# Mutating an antibody Fv against a bacterial lipoyl-binding domain

Target, a bacterial lipoyl-binding domain-containing protein: MAYITMAAMYPTMTSGKVDEFLVDIGDTIKKGMPVAEIVAEGYFTLISEYTGTIKEIYVGEGEYVEVDTPIIEIEEEEGE

Starting Fv: VH: QVQLQQSGAELMNPGASVKISCKSTGYTFTDHRMEWVKQRPGHGLEWMGEIDLDEGVSNHNEKFKGKAIFTADASSNTAYMELSSLTSEDSAVYYCARRDTSGGGVLDYWGQGTLVTVSA VL: DVLMTQTPLSLPVSLGDQASISCRSSQTLYDIILNRKLEWYLQKPGQSPKLLIYKMSNRYSGVPDRVSGSGSGTDFTLKISRVEAEDLGVYYCFQSLLGLATFGGGTKLEIK

Predicted starting complex, target first:
Amino acid sequence: MAYITMAAMYPTMTSGKVDEFLVDIGDTIKKGMPVAEIVAEGYFTLISEYTGTIKEIYVGEGEYVEVDTPIIEIEEEEGE
Amino acid sequence: QVQLQQSGAELMNPGASVKISCKSTGYTFTDHRMEWVKQRPGHGLEWMGEIDLDEGVSNHNEKFKGKAIFTADASSNTAYMELSSLTSEDSAVYYCARRDTSGGGVLDYWGQGTLVTVSA
Amino acid sequence: DVLMTQTPLSLPVSLGDQASISCRSSQTLYDIILNRKLEWYLQKPGQSPKLLIYKMSNRYSGVPDRVSGSGSGTDFTLKISRVEAEDLGVYYCFQSLLGLATFGGGTKLEIK
């Protein structure tokens, strides 16, 4: 299992709002795919670093999430 | 019940600035985004950008950075767009539209449009 | 940036005809994202645009079932099975991805 966490979009960022998810549970995604829109001091796109299937989403849209907190759980594809 | 009411038509001199208002009723203002769309006479729709009505953070079409400023006043449920350094290319109808964040992120309600005319 | 190309620019029809409008995205993002962010709007003369289709194929409330959307990859289609007078106007496709939101150039559906 791999986890997409709230990434720091700038050095002083401590949290961000998950504005909208671009993916749902059960979707198959590839490394580099945008998965959520984030609002902090600006608009940012959260990117998957993994290829696999989304198993769980831990937060809702509109929620504020601290940097490094897991947001999306992924079952990685073997050999990817 | 959801309604977006824009300010009235403006006749402006070149080089001036204008501020268009978009007053919302019938929904929780800060739960949504407001988007702005330009339509020159005889032309199609052009997305200008958006503002998050909770955080006040804007995102612009690159073409409109430096031309348009988006603001919002949650106490009056009103979004604003200010256009600067007006030229004849800024003569258009400008729409505000609500981006519904609860049901799929669509532009479900639109203002009636504000005509801006920049004299030659 | 993203380009949304609509064809045709003008589509003259007779009432009762089927109409088909194409929209193609220059964006090569994964199909899942495009399908969820592809919308169609109709603007009648003197009116604000109105939402017809969202997430590529879902009809918005009040839109008749003779209006349908479909697509694959970066190619999307709006169809009207039997054109009525109330269907006339300019149709726009729209992709609403963050930071990349773009309308197509529009297709005018008009009487021959």

The structures and binding effects described here came from prediction, not measurement. Binder residues are marked HC (heavy chain) or LC (light chain), and unmarked residues belong to the target. Numbering is sequential along each chain.

The starting site combined acidic and nonpolar patches. CDR-H2 lay against Val39, Tyr43 and Tyr64, and CDR-L1 against Met33 and Pro34. HC Arg33, HC Arg99, LC Arg36 and LC Lys37 paired with target carboxylates. Each round began from the incumbent, the best design up to that point.

## Round 1

HC Glu55 to Leu, LC Tyr30 to Trp, LC Asp31 to Glu and LC Leu98 to Met were made together. This mutant should bind the target far more avidly than the starting design.

In CDR-H2, HC Leu55 gave up a hydrogen bond to Tyr64 but packed against Lys17, Val39 and Tyr64. In CDR-L1, LC Trp30 spread from Met33 onto Gly32 and Pro34, while LC Glu31 made no lasting contact. In CDR-L3, LC Met98 kept a backbone hydrogen bond to Glu37 and reached Pro34 and Thr45. Broader nonpolar contact probably helped, though no single mutation could be credited. All four were carried forward.

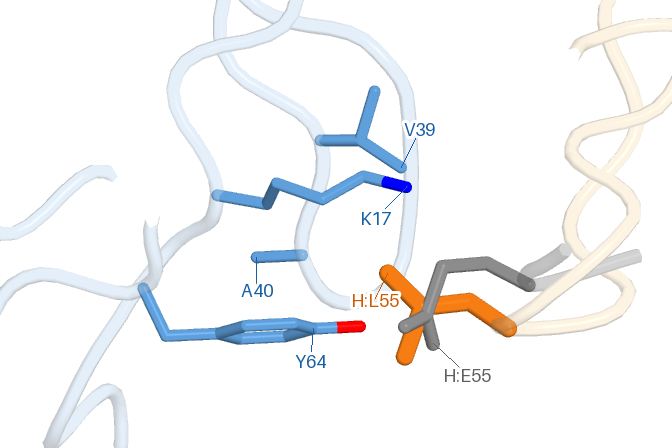
HC Glu55 to Leu beside Lys17, Val39 and Tyr64, with the old side chain gray, the new one orange and target residues blue. Here and below, any dashes link polar atoms that lie close in one sampled model; the text follows the consensus of the predictions, so the two can differ.

## Round 2

LC Gly99 was changed to Leu. The variant's affinity was estimated to be higher than the incumbent's.

The CDR-L3 glycine had only grazed Glu37. Leucine packed against Glu37, Tyr43 and Phe44 and made a backbone hydrogen bond to Glu37. It likely filled vacant space beside the aromatic residues, and it was kept.

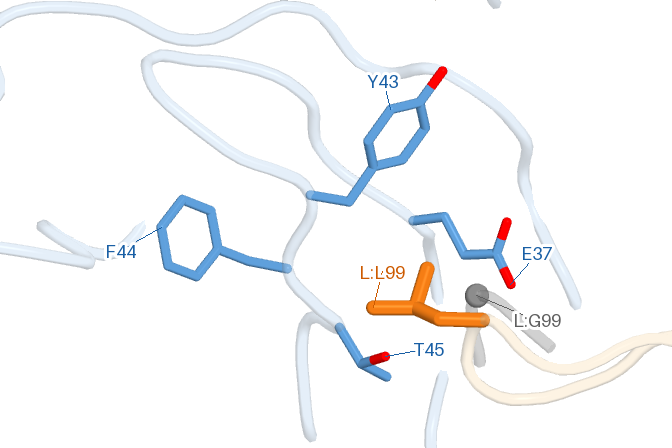
LC Gly99 to Leu with Glu37, Tyr43, Phe44 and Thr45.

## Round 3

With HC Leu55 to Ile, HC Arg99 to Tyr, HC Gly105 to Leu and LC Met98 to Phe, the binder's predicted hold on the target was weaker.

HC Ile55 retained Val39 and Tyr64 and touched Lys17. In CDR-H3, HC Tyr99 hydrogen-bonded to Glu20, where the arginine no longer had a steady contact, and HC Leu105 met Glu20 and Glu61. However, LC Phe98 lost the backbone bond to Glu37, and HC Arg33 stopped packing on Asp19. These losses, or the cost of putting leucine against carboxylates, may have outweighed the gains. The set was dropped.

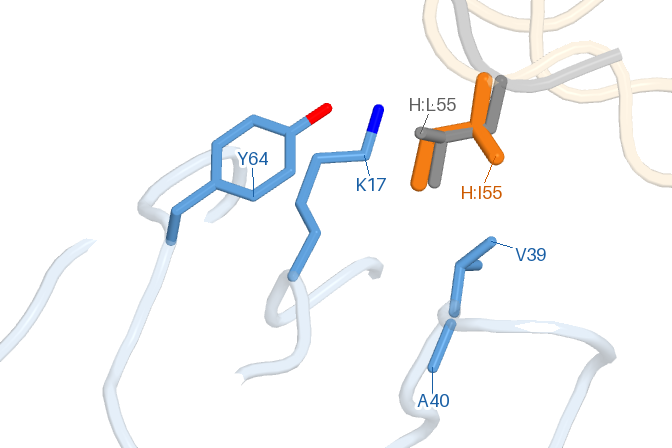
HC Leu55 to Ile with Lys17, Val39, Ala40 and Tyr64.

## Round 4

The HC Val57 to Tyr mutant should bind less avidly than the incumbent.

This CDR-H2 valine had rested on Val39, Glu41, Gly42 and Tyr43. Tyrosine picked up Ala40 but lost Tyr43, which HC Asp52 now packed against. The ring was probably too bulky to sit as valine did, so valine stayed.

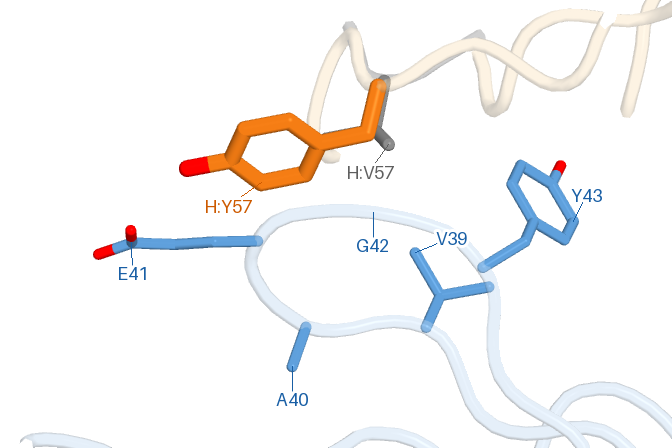
HC Val57 to Tyr against the stretch from Val39 to Tyr43.

## Round 5

For HC Asp100 to Asn, affinity was estimated to be close to the incumbent's.

Neither side chain at this CDR-H3 position engaged the target steadily. Removing a negative charge there brought no apparent benefit despite the acidic site, and the mutation was not kept.

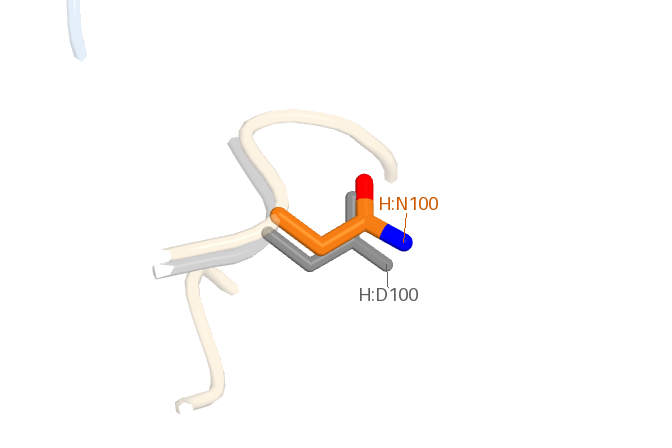
HC Asp100 to Asn, with no target residue near enough to draw.

## Round 6

LC Ile32 to Leu left the modelled hold on the target essentially unchanged.

Both isomers packed against Asp27 from CDR-L1, and leucine also reached Met33. The extra contact seemed to count for little, and the incumbent stood.

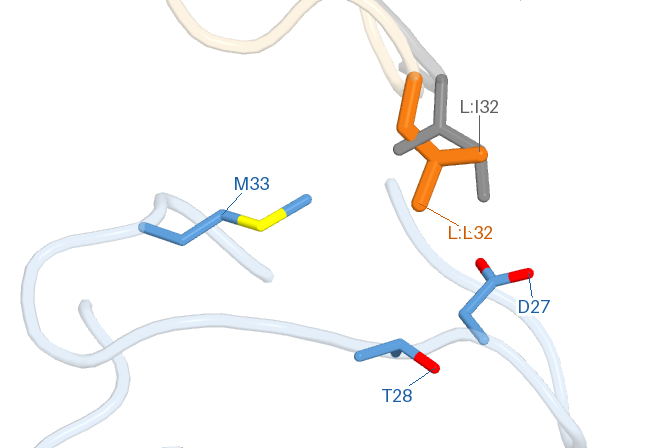
LC Ile32 to Leu with Asp27, Thr28 and Met33.

## Round 7

HC Asp54 to Tyr, HC Val57 to Leu and LC Lys37 to Tyr were combined. The mutant should bind far less avidly than the incumbent.

No reliable bound arrangement emerged, so new contacts could not be read. The original residues had supplied a hydrogen bond to Tyr64 (HC Asp54), packing along the Val39 to Tyr43 stretch (HC Val57) and a salt bridge to Glu20 (LC Lys37). Disturbing all of these at once may have been too much. None of the mutations was retained.

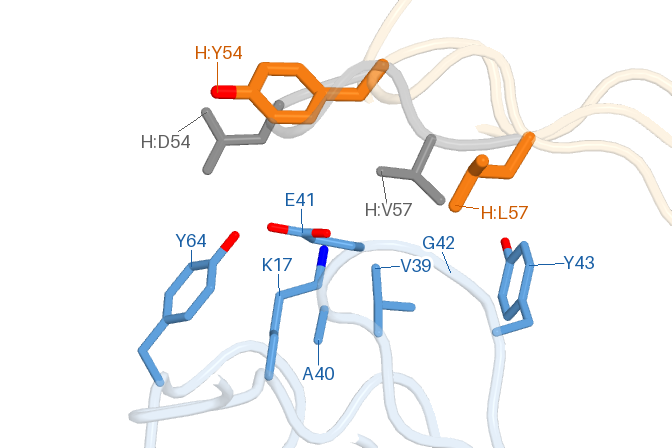
HC Val57 to Leu and HC Asp54 to Tyr with Lys17, Val39, Tyr43 and Tyr64.

## Round 8

The HC Val106 to Ala variant had an estimated affinity near that of the incumbent.

This CDR-H3 position had no stable target contact with either residue, so trimming it presumably cost the interface nothing. Valine remained.

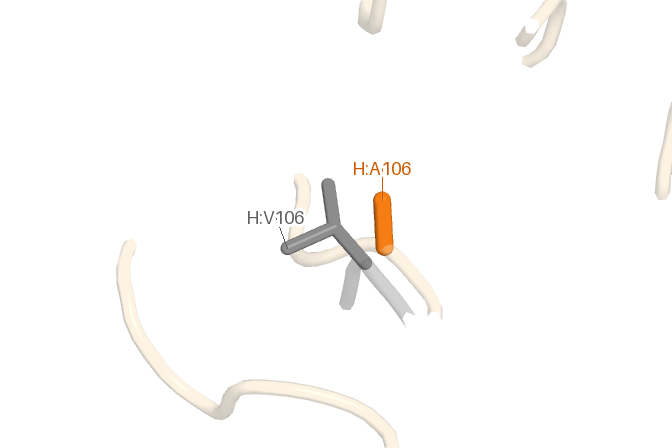
HC Val106 to Ala, with no target residue within drawing range.

## Round 9

With HC Arg99 to Ser, HC Gly103 to Leu and LC Ile32 to Leu, the predicted hold on the target was stronger.

The contacts did not explain this. Neither CDR-H3 position engaged the target steadily before or after, LC Leu32 still lay on Asp27, and LC Arg36 lost its packing on Asp24. Since LC Leu32 alone had been neutral in round 6, an indirect effect on CDR-H3 shape was plausible. All three mutations entered the incumbent.

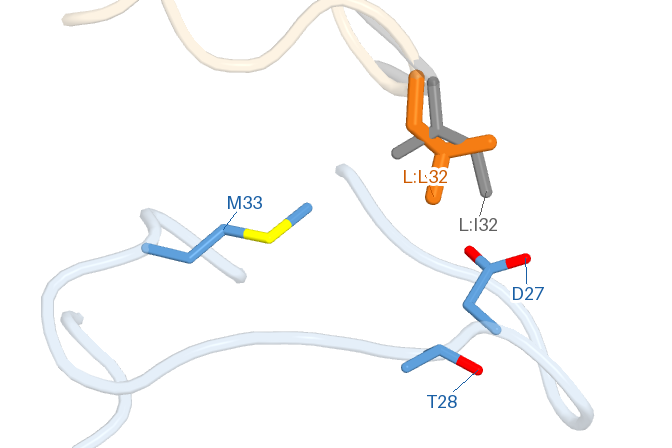
LC Ile32 to Leu alongside Asp27, Thr28 and Met33.

## Round 10

The next mutant carried HC Val57 to Met, HC Ser58 to Val, HC Thr101 to Arg and LC Trp30 to Tyr. It should bind much less avidly than the incumbent.

HC Met57 kept valine's partners and added Ala40, while HC position 58 still only brushed Tyr43. HC Arg101 traded a hydrogen bond to Glu61 for a salt bridge and backbone hydrogen bond to Asp19, but brought its charge near the positive Lys17. LC Tyr30 lost Gly32, and LC Ile33 lost Met33, although LC Lys37 gained Leu22. Repulsion and thinner CDR-L1 packing were possible causes. The set was discarded.

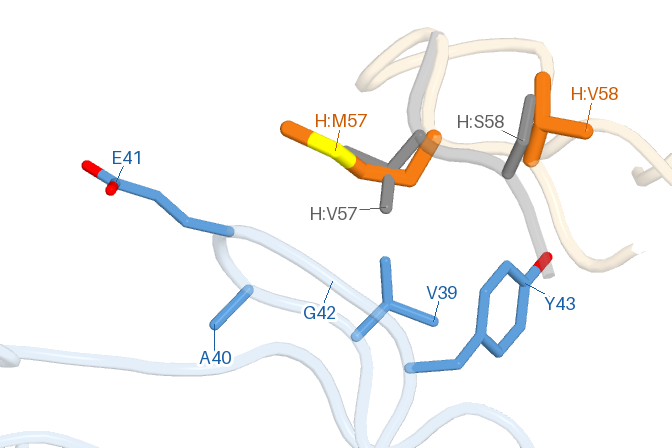
HC Val57 to Met and HC Ser58 to Val near target residues Val39 through Tyr43.

## Round 11

For HC Leu53 to Pro, HC Ser58 to Ala and HC Ser99 to Arg together, estimated affinity was about the same as the incumbent's.

HC position 53 stayed out of contact, and HC position 58 remained at the fringe of Tyr43. The restored HC Arg99 formed a salt bridge with Glu20, and HC Asp54 gained one with Lys17, while HC Glu50 lost its packing on Tyr43. Exposed ion pairs often yield little, because each partner must shed water. The incumbent was retained.

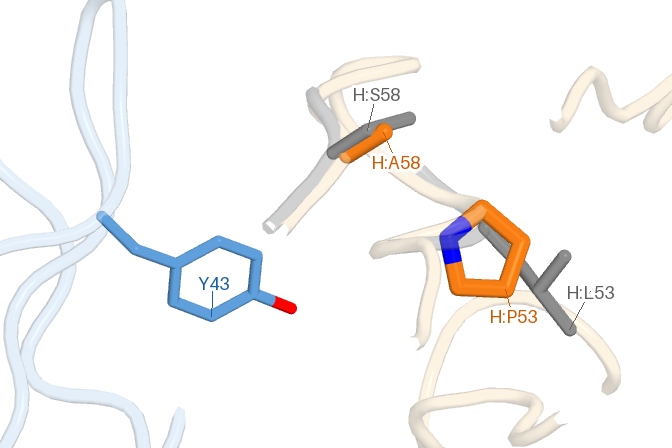
HC Ser58 to Ala and HC Leu53 to Pro, shown with Tyr43.

## Round 12

In the LC Asn35 to Gln variant, the computed hold on the target was effectively unaltered.

Lengthening this CDR-L1 amide did not bring it into steady contact, and the mutation was left out.

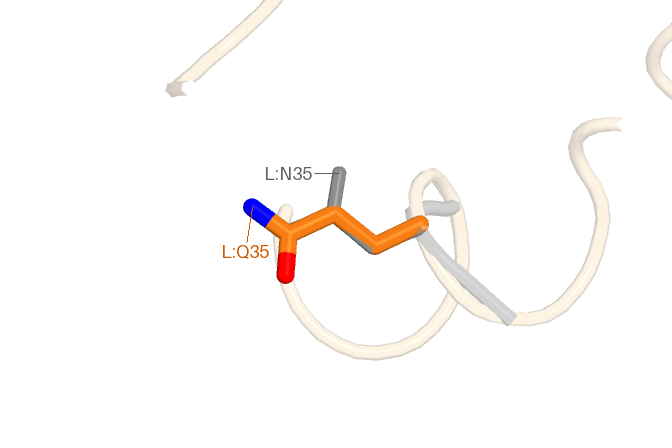
LC Asn35 to Gln, with no target residue close enough to show.

## Round 13

The HC Ser58 to Ala mutant should bind about as well as the incumbent.

Both residues only skimmed Tyr43, suggesting that the serine hydroxyl contributed little. Serine stayed.

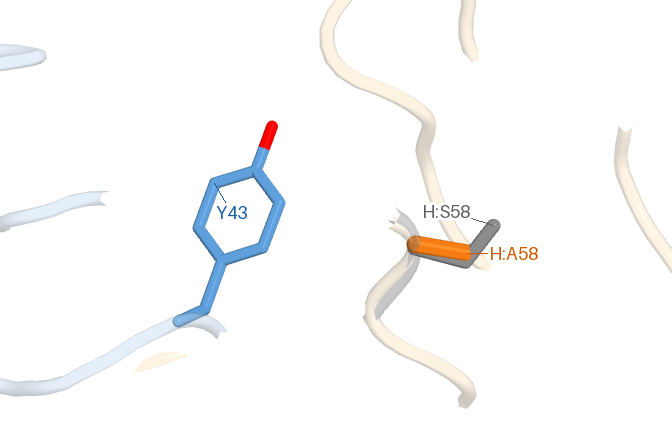
HC Ser58 to Ala next to Tyr43.

## Round 14

HC Arg33 to His, HC Leu55 to Ser and LC Lys37 to Arg gave an estimated affinity far below the incumbent's.

In CDR-H1, HC His33 hydrogen-bonded to Asp19 and Tyr43 but lacked arginine's salt bridges to Asp19 and Glu20. HC Ser55 scarcely reached Val39 and Tyr64, though HC Asp54 now packed on the latter. HC Asp52 lost Val39, and LC Trp30 lost Gly32. LC Arg37 preserved the Glu20 salt bridge and added Leu22, so the heavy-chain mutations were the likelier cause. All three were dropped.

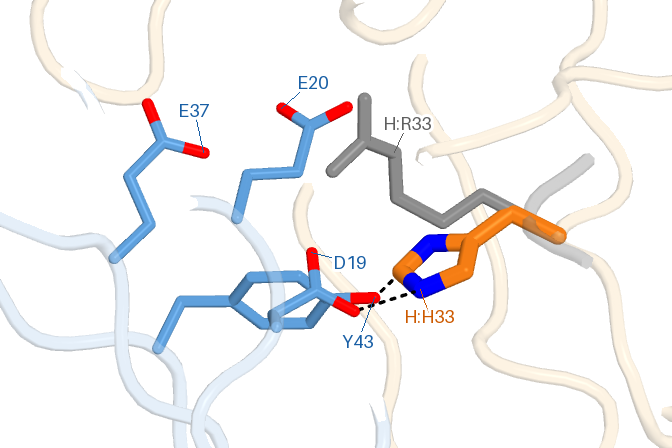
HC Arg33 to His with Asp19, Glu20, Glu37 and Tyr43.

## Round 15

HC Val106 to Ala, now on the round 9 background, left the predicted hold on the target about the same.

As before, neither residue made lasting contact, and the mutation was not adopted.

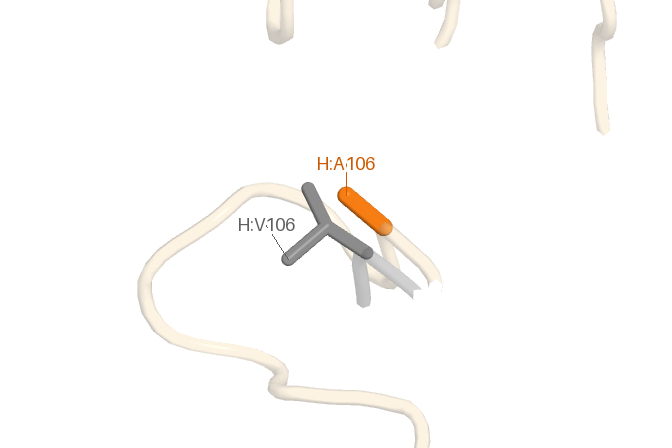
HC Val106 to Ala, with no target residue near enough to appear.

## The final design and what the target favors

The best design overall came from round 9: VH: QVQLQQSGAELMNPGASVKISCKSTGYTFTDHRMEWVKQRPGHGLEWMGEIDLDLGVSNHNEKFKGKAIFTADASSNTAYMELSSLTSEDSAVYYCARSDTSLGGVLDYWGQGTLVTVSA VL: DVLMTQTPLSLPVSLGDQASISCRSSQTLWELILNRKLEWYLQKPGQSPKLLIYKMSNRYSGVPDRVSGSGSGTDFTLKISRVEAEDLGVYYCFQSLMLLATFGGGTKLEIK

It differed from the start by HC Leu55, Ser99 and Leu103 and by LC Trp30, Glu31, Leu32, Met98 and Leu99. Its interface was modelled with confidence, and its predicted binding was far stronger than the starting design's.

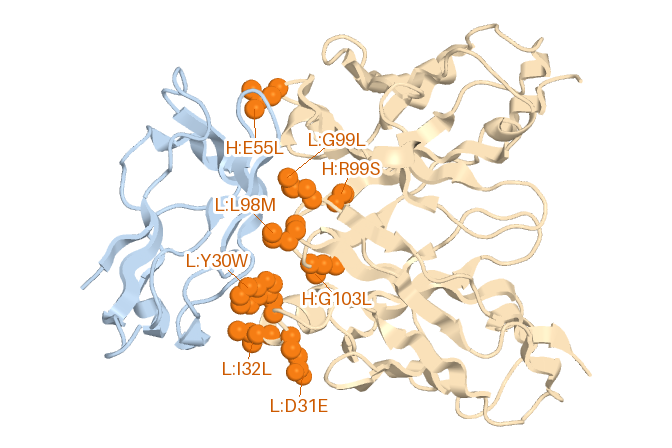
The whole final complex, with the target pale blue, the binder pale orange and side chains that differ from the start as orange spheres.

The predictions favored nonpolar side chains fitted to the target's nonpolar patches. The clearest case was leucine at LC 99, against Tyr43 and Phe44. Leucine at HC 55 on Val39 and Tyr64, tryptophan at LC 30 across Gly32 to Pro34, and methionine at LC 98 on Pro34 and Thr45 were supported only as a group. HC 57 favored a compact valine, as every design with a larger residue there fared worse, though only tyrosine was tested alone.

Around this packing, the favored designs kept positive charges on the acidic residues: HC Arg33 at Asp19 and Glu20, LC Lys37 at Glu20, and LC Arg36 at Asp24 and Asp27. HC Asp52 paired with Lys17, while HC Asp54 and HC Thr101 hydrogen-bonded to Tyr64 and Glu61.

The predictions argued against bulk at HC 57 and, less certainly, against removing those salt bridges, shrinking HC 55 or placing a positive charge near Lys17. Conservative swaps at HC 58, HC 100, HC 106 and LC 35, which had little or no contact, offered no predicted gain.